The target was a type II toxin-antitoxin system PemK/MazF family toxin from Ignavibacteriota.

Target sequence: MSRIDPVPPKYGEVWLVESREEESASDLWPAVVISSDAMEQMPLRLVAKIKNFQKGSGLWCVEVPQEKSSGLDQPAVVDAMQICSIETGRCRKRLGRLPADCMVEVAAAVAILVEHE

Starting minibinder: DDDDDDGDDGELRRRALKLLRRLLEIIIRALRRAAENEDLDLDNVDRRLRRLFKKFRDEYKDIIPKRDFKRDKKRYNEMFDEAAEERERRFGGQ

Modelled complex:
């Protein structure tokens, strides 16, 4: 019986991602897809981790608006410093999508971080 | 011998100023792109980009002179006015 093909993760979507660490293989953590949809056919996505909001979050943490469309149940930030490559099969559950203006800020933060001079 | 050597502080300032220039270019580009996208709320995008600028300023206030932040904020304000005018021209006749 073939697997049901998962919905491909798309730019700006918030997903619960399966941990690969041996102690927490069943743990899921939230992340937002930051890689371009032009790469949809690739088996990988670049994501940025989402963590609970805390006062004094760093320059690279982007506040997630408290809207139901994101699917997050606590105040949160996108940590543009915690970018990783995730196999699409590890994207287990789509929670929602960040507003486009939020993604503009996320992309700006990432662009600053990856610049060299 | 030219004593332009502020030690590590002088080099840190030079690097920080280059990063400030890059930040400004990135947020102005993001602002212009947002103005061209009818589905984006330009005021919400503006608020977020100013927040990023402010957080950068707070992080680098001890390294970068205040006048540089004032100049760049003024430049951003001018670009916002231009972006808003362009958006009105593009979509304001609806």
């Amino acid at each position: 019986m073939s697997r049901i093909d998962p919905v491909p993760p798309k730019y700006g979507e918030v997903w619960l991602v399966e941990s690969r660490e041996e102690e927490s293989a069943s743990d899921l953590w939230p992340a937002v897809v930051i890689s371009s949809d032009a790469m949809e056919q690739m088996p990988l996505r670049l994501v940025a981790k989402i963590k609970n909001f805390q006062k004094g979050s760093g320059l690279w943490c982007v506040e997630v608006p408290q809207e139901k469309s994101s699917g997050l149940d606590q105040p949160a930030v996108v940590d543009a410093m915690q970018i990783c490559s995730i196999e699409t099969g590890r994207c287990r559950k789509r929670l929602g999508r960040l507003p486009a203006d939020c993604m503009v800020e996320v992309a700006a933060a990432v662009a600053i971080l990856v610049e060299h001079e | 011998d030219d004593d332009d050597d502020d030690g590590d502080d002088g080099e840190l300032r030079r690097r920080a100023l280059k990063l400030l220039r890059r930040l400004l270019e990135i947020i102005i580009r993001a602002l212009r792109r947002a103005a061209e996208n009818e589905d984006l709320d330009l005021d919400n995008v503006d608020r977020r980009l100013r927040r990023l600028f402010k957080k950068f300023r707070d992080e680098y206030k001890d390294i970068i002179p205040k006048r540089d932040f004032k100049r760049d904020k003024k430049r951003y304000n001018e670009m916002f006015d231009e972006a808003a005018e362009e958006r009105e021209r593009r979509f304001g006749g609806q």

All structures and binding outcomes described here were computed rather than measured.

The first variant combined the binder edits K18F, V45I and R48E. Lys18 had grazed the target's Glu117, and Val45 had rested against its Asp101. Arg48 had formed salt bridges with target Asp101 and Glu105, touched Cys102 and hydrogen-bonded to the Glu63 backbone. The edits severely impaired predicted binding, and no reliable pose emerged. A carboxylate at position 48 was probably repelled by the target's acidic side chains.

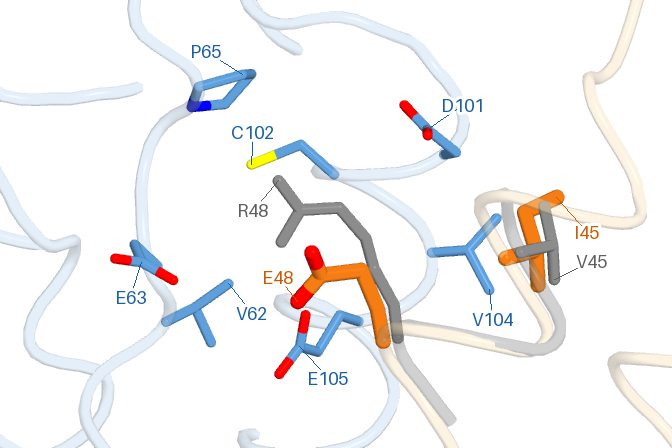
R48E and V45I overlaid on the earlier pose near target Glu63, Asp101 and Glu105, with old side chains gray, new ones orange and target residues blue. Only one of the repeated predictions is pictured each time, with dashes for its possible hydrogen bonds; the text goes by what most predictions agree on, which may be fewer bonds.

I26W enlarged a side chain lying against target Ala108, Ala111 and Ile112, while R48K retained the charge facing Asp101 and Glu105. In the predictions, this variant looked like a large step backward, and its placement was uncertain. Tryptophan may have been too bulky, or lysine unable to reproduce arginine's hydrogen bonds.

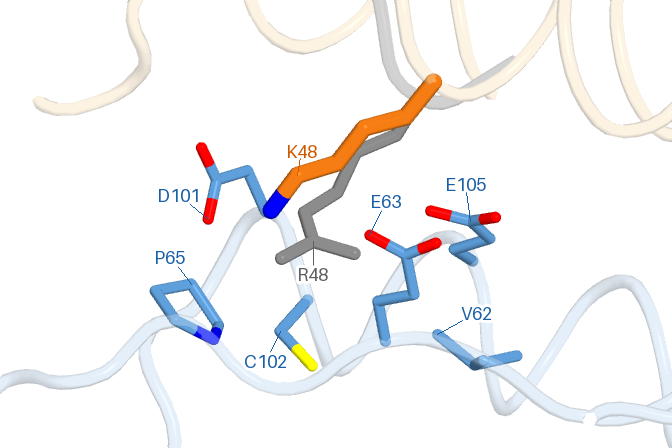
R48K beside target Glu63, Asp101 and Glu105.

R22H, L40R and R48Q replaced the arginine paired with target Glu115, a loop leucine touching target Ala100, and the bridging Arg48. With these in place, modelled binding was far weaker than for the incumbent, still the starting design. No dependable pose was found, plausibly because both arginines' salt bridges were forfeited.

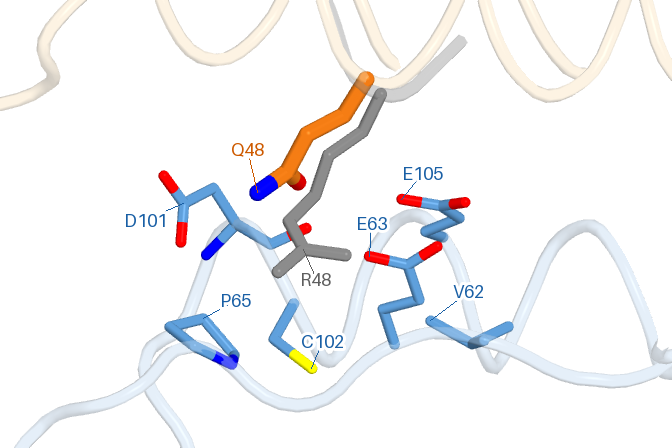
R48Q near target Glu63, Asp101 and Glu105.

R22K and R48E altered the same arginines, alongside K55R at a lysine that had touched target Leu59 and hydrogen-bonded to the Cys61 backbone. The combination greatly weakened predicted binding and left the pose unresolved. Charge reversal at position 48 was a likelier cause than either conservative edit.

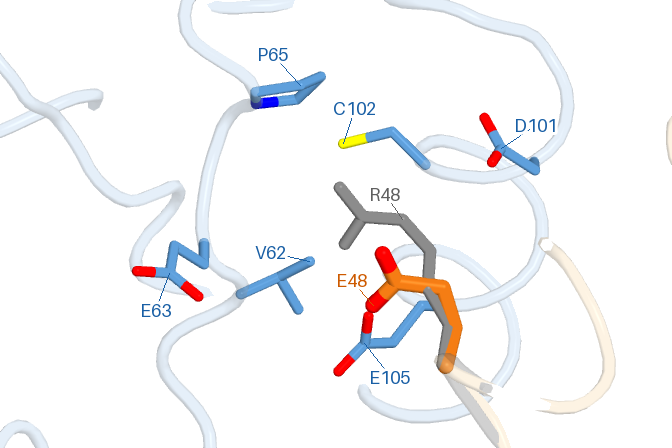
R48E overlaid on the earlier pose, facing target Asp101 and Glu105.

L19S, L40K and K55E changed the leucines contacting target Ile112 and Ala100, respectively, and the lysine at the target's Cys61 backbone. The computed result looked like a major setback, with no trustworthy pose. Lost hydrophobic contact may have contributed, as may glutamate's inability to donate lysine's hydrogen bond.

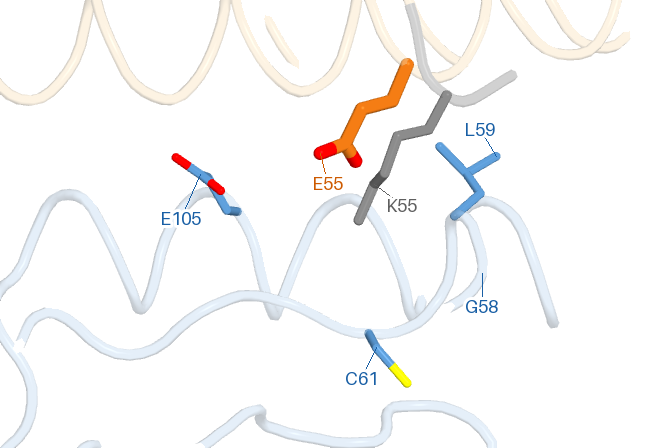
K55E beside target Leu59 and Cys61.

L23A and L24A shortened neighbouring leucines in the first helix, of which only Leu23 had steadily touched the target, at Ile112. With both alanines in place, predicted binding was stronger, and this variant became the incumbent. Ala23 still met Ile112, which gained binder Ile27 as a partner and lost Leu19. Reduced bulk perhaps let the helix settle more favourably.

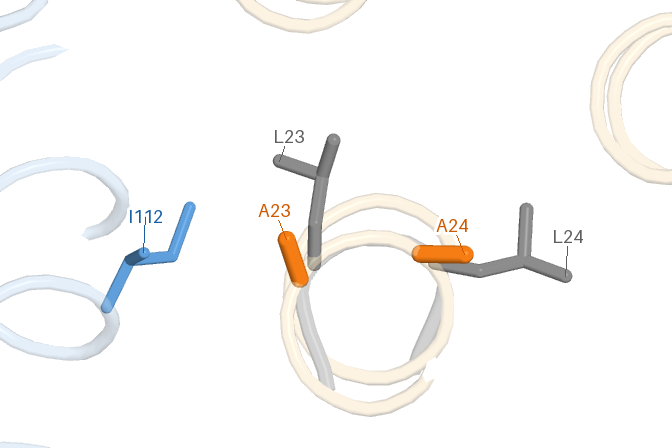
L23A and L24A with target Ile112.

R29Y, A30I and R48P followed. Arg29 had hydrogen-bonded to target His116, Ala30 had brushed target Val104, and Arg48 had kept its original partners. The edits sharply reduced predicted binding, and the binder could not be placed reliably. Proline probably distorted the second helix besides removing the salt bridges.

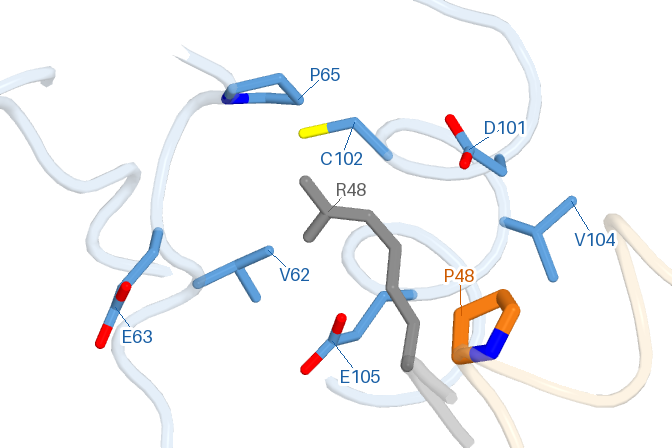
R48P near target Glu63, Asp101 and Glu105.

R22M and R48A removed the arginines paired with target Glu115 and with Asp101 and Glu105; Arg22 had also touched target His116 and Glu117. This variant looked like a step backward in the model. Met22 lay against Glu115 and Glu117, Ala48 reached only Glu105, and Arg29 lost its hydrogen bond. New contacts from binder Leu49 to target Val104, and a salt bridge from binder Arg51 to Glu105, may have cushioned the loss.

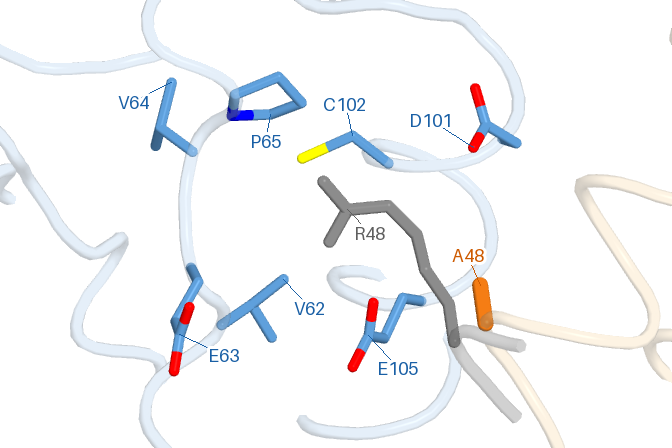
R48A opposite target Glu63, Asp101 and Glu105.

N44R and E59D changed an asparagine resting on target Asp101 and a glutamate skimming target Leu59. With these in place, expected binding was about the same, and the incumbent was kept. Asp59 remained marginal, while Arg44 formed salt bridges with target Glu67 and Asp101. These pairs perhaps only repaid the cost of desolvating and ordering the side chain.

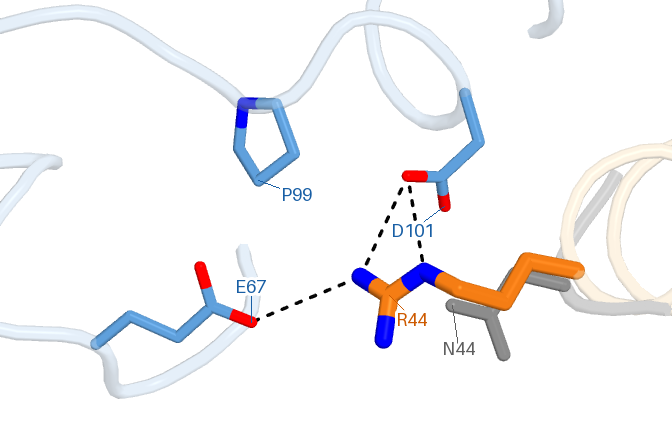
N44R with target Glu67, Pro99 and Asp101.

R22E reversed the charge facing target Glu115. It came with L52Y, at a leucine against target Ala108, Ala109 and Ile112, and F56A, at a ring against target Leu59 and Ile112. Together they badly impaired modelled binding. Glu22 made no lasting contact, Tyr52 met Leu59 instead, Ala56 scarcely reached it, and binder Ile26 lost Ala108. Charge repulsion and an oversized tyrosine were both plausible causes.

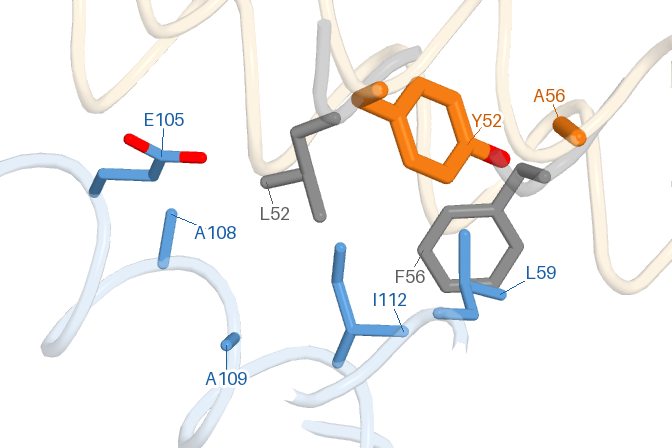
L52Y and F56A among target Leu59, Ala108, Ala109 and Ile112.

R22K preserved the charge facing target Glu115, while A24R altered a position without steady target contact. The predictions suggested little net change, so neither edit was retained. Lys22 touched Glu115 and paired with target Glu117, and Arg24 stayed off the interface. Binder Leu52 gained target Glu105, while Arg29 lost its bond to His116. Lysine apparently sufficed beside the target's acidic tail.

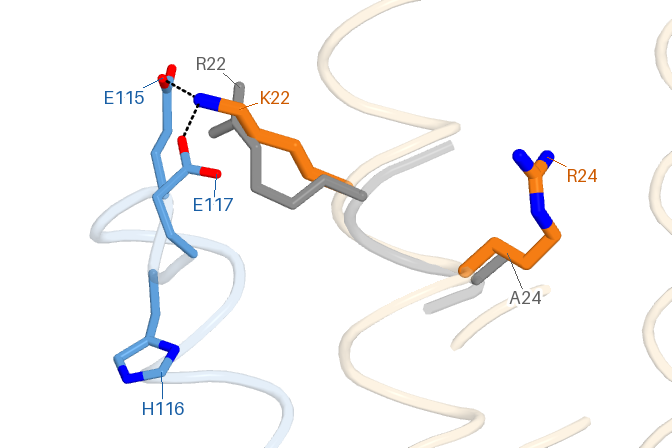
R22K and A24R with target Glu115, His116 and Glu117.

R29H and R48F replaced the hydrogen-bond partner of target His116 and the arginine linking Glu63, Asp101 and Glu105. With both in place, computed binding was far weaker than for the incumbent. His29 disengaged, while Phe48 lay against target Pro65, Asp101, Cys102 and Glu105. Binder Asn44 gained a hydrogen bond to Asp101, and Val45 and Leu49 reached target Val104, but these additions seemingly could not replace the lost polar interactions.

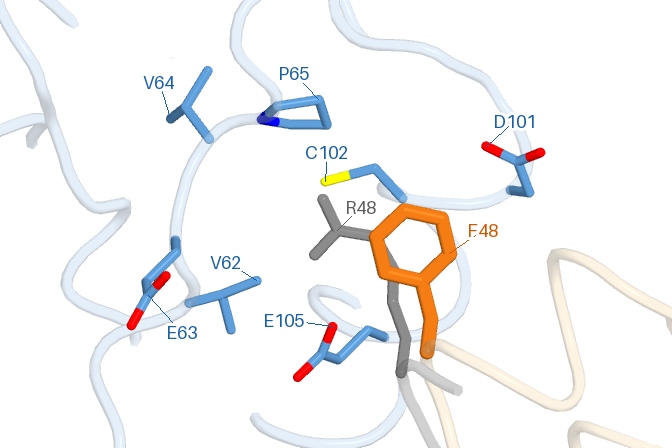
R48F beside target Pro65, Asp101, Cys102 and Glu105.

V45A and F56A trimmed residues touching target Asp101 and target Leu59 and Ile112, respectively, while K61R lay off the interface. The edits improved predicted binding and were carried forward. Both alanines made only glancing contact, and Arg61 nothing steady. However, binder Leu49 reached target Val104, and target Glu105 gained contact with Leu52 and a salt bridge with Arg51, although Arg29 lost its hydrogen bond. Smaller side chains may have let the second helix seat better.

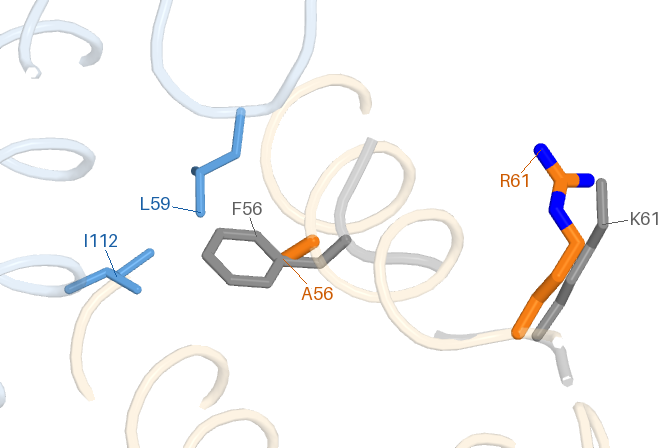
F56A and K61R with target Leu59 and Ile112.

G10P, R29P and I63T involved little of the interface, with only Arg29 lightly touching target His116 and Glu117. The modelled variant looked much worse than the incumbent. None of the new residues engaged the target. Contacts hardly explained so large a loss, but the prolines probably disrupted the first helix.

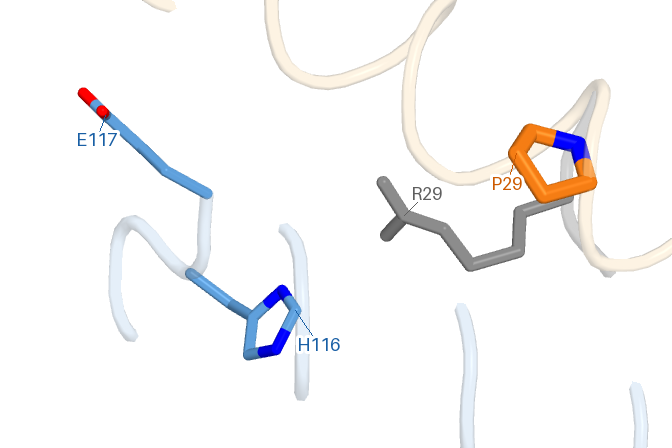
R29P near target His116 and Glu117.

E25K, R57L and F69W changed one residue in each of three helices, none in steady contact with the target. With these in place, predicted binding was stronger, and the variant became the incumbent. The new residues also stayed off the interface. Binder Leu19 regained target Ile112, Asn44 hydrogen-bonded to Asp101 and Leu49 reached Glu105, whereas Ile27 left Ile112 and Leu52 left Glu105 and Ala108. Altered helix packing or longer-range attraction between Lys25 and the acidic tail might have helped, but the contacts did not establish a cause.

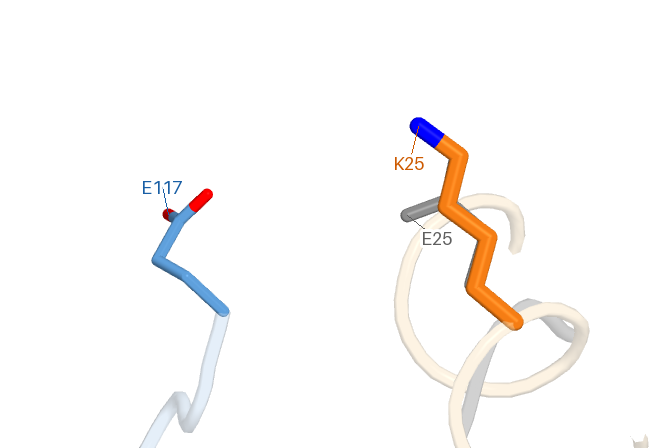
E25K with target Glu117.

D41N, R48K and L49R changed a loop aspartate grazing target Asp101, the arginine bridging Asp101 and Glu105, and a leucine against target Val104 and Glu105. They greatly impaired expected binding, leaving no credible pose. Lysine again may have lacked arginine's geometry, and Arg49 would have brought charge against the nonpolar Val104.

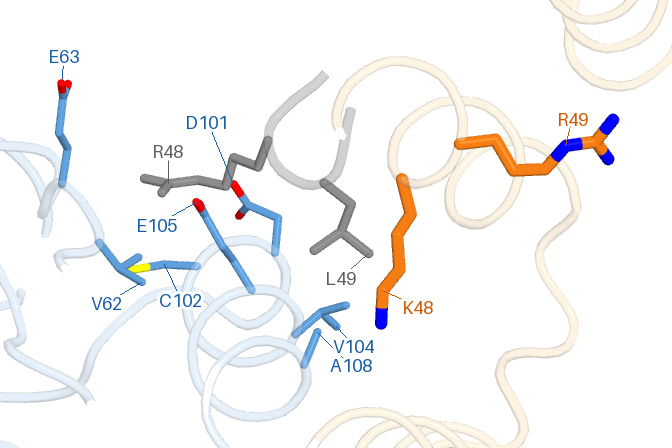
R48K and L49R overlaid on the earlier pose near target Asp101, Val104 and Glu105.

L19Q and A23G altered residues that both rested on target Ile112. In the predictions, this variant was a long step backward. Gln19 only skimmed target Glu115, and Gly23 scarcely met Ile112. Binder Ala56 gained target Trp60, but Ile26, Asn44 and Leu49 lost packing against target His116, Asp101 and Val104, respectively. The edits probably uncovered Ile112, and glycine may also have loosened the helix.

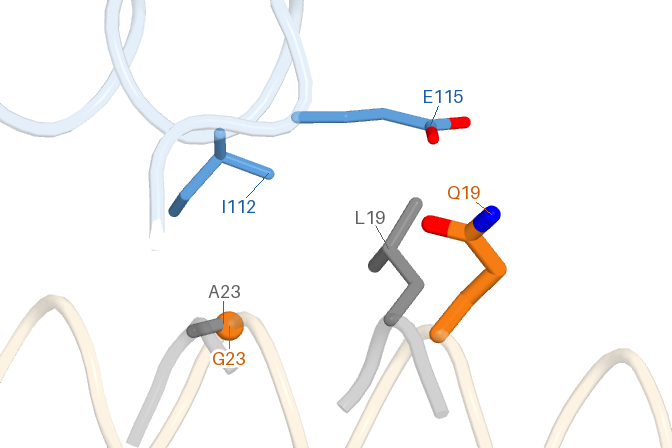
L19Q and A23G beside target Ile112 and Glu115.

The best design overall carried L23A, L24A, E25K, V45A, F56A, R57L, K61R and F69W. It was predicted to bind far better than the starting design, through a confidently modelled interface.

Final sequence: DDDDDDGDDGELRRRALKLLRRAAKIIIRALRRAAENEDLDLDNADRRLRRLFKKALDEYRDIIPKRDWKRDKKRYNEMFDEAAEERERRFGGQ

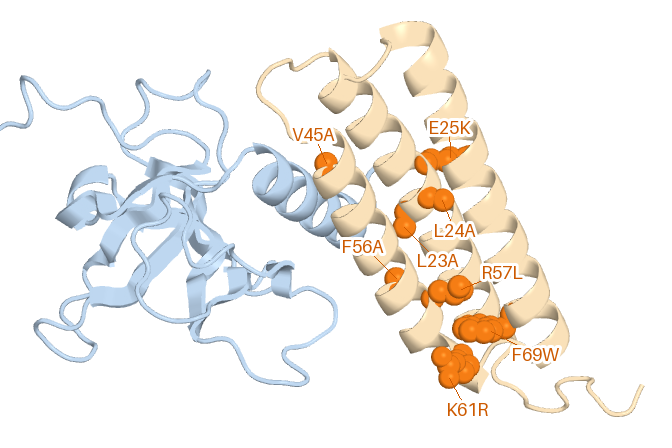
The final complex, with the target pale blue, the binder pale orange and side chains differing from the start as orange spheres.

Taken together, the predictions favoured arginine at binder position 48, where it could engage target Asp101, Glu105 and the Glu63 backbone at once. Every variant replacing it fared worse, even with lysine, although it was never edited alone. They also favoured nonpolar side chains along the target helix: Leu19, Ala23 and Ile26 around Ile112, Leu40 and Leu49 at Val104, and Leu52 at Ala109 and the nearby Trp60. At the edges, the preferred designs kept Lys55 bonded to the target's Cys61 backbone and a positive residue at position 22 facing the acidic tail.

Larger side chains were not necessarily better, since alanines at binder positions 23, 24, 45 and 56 accompanied predicted gains, while extra salt bridges from position 44 brought no evident benefit. The predictions disfavoured variants with glutamate at positions 22, 48 or 55, polar residues at 19, 40 or 49, large aromatics at 26 or 52, or new prolines or glycines in the binding helices, with the caveat that each was tested only alongside other edits.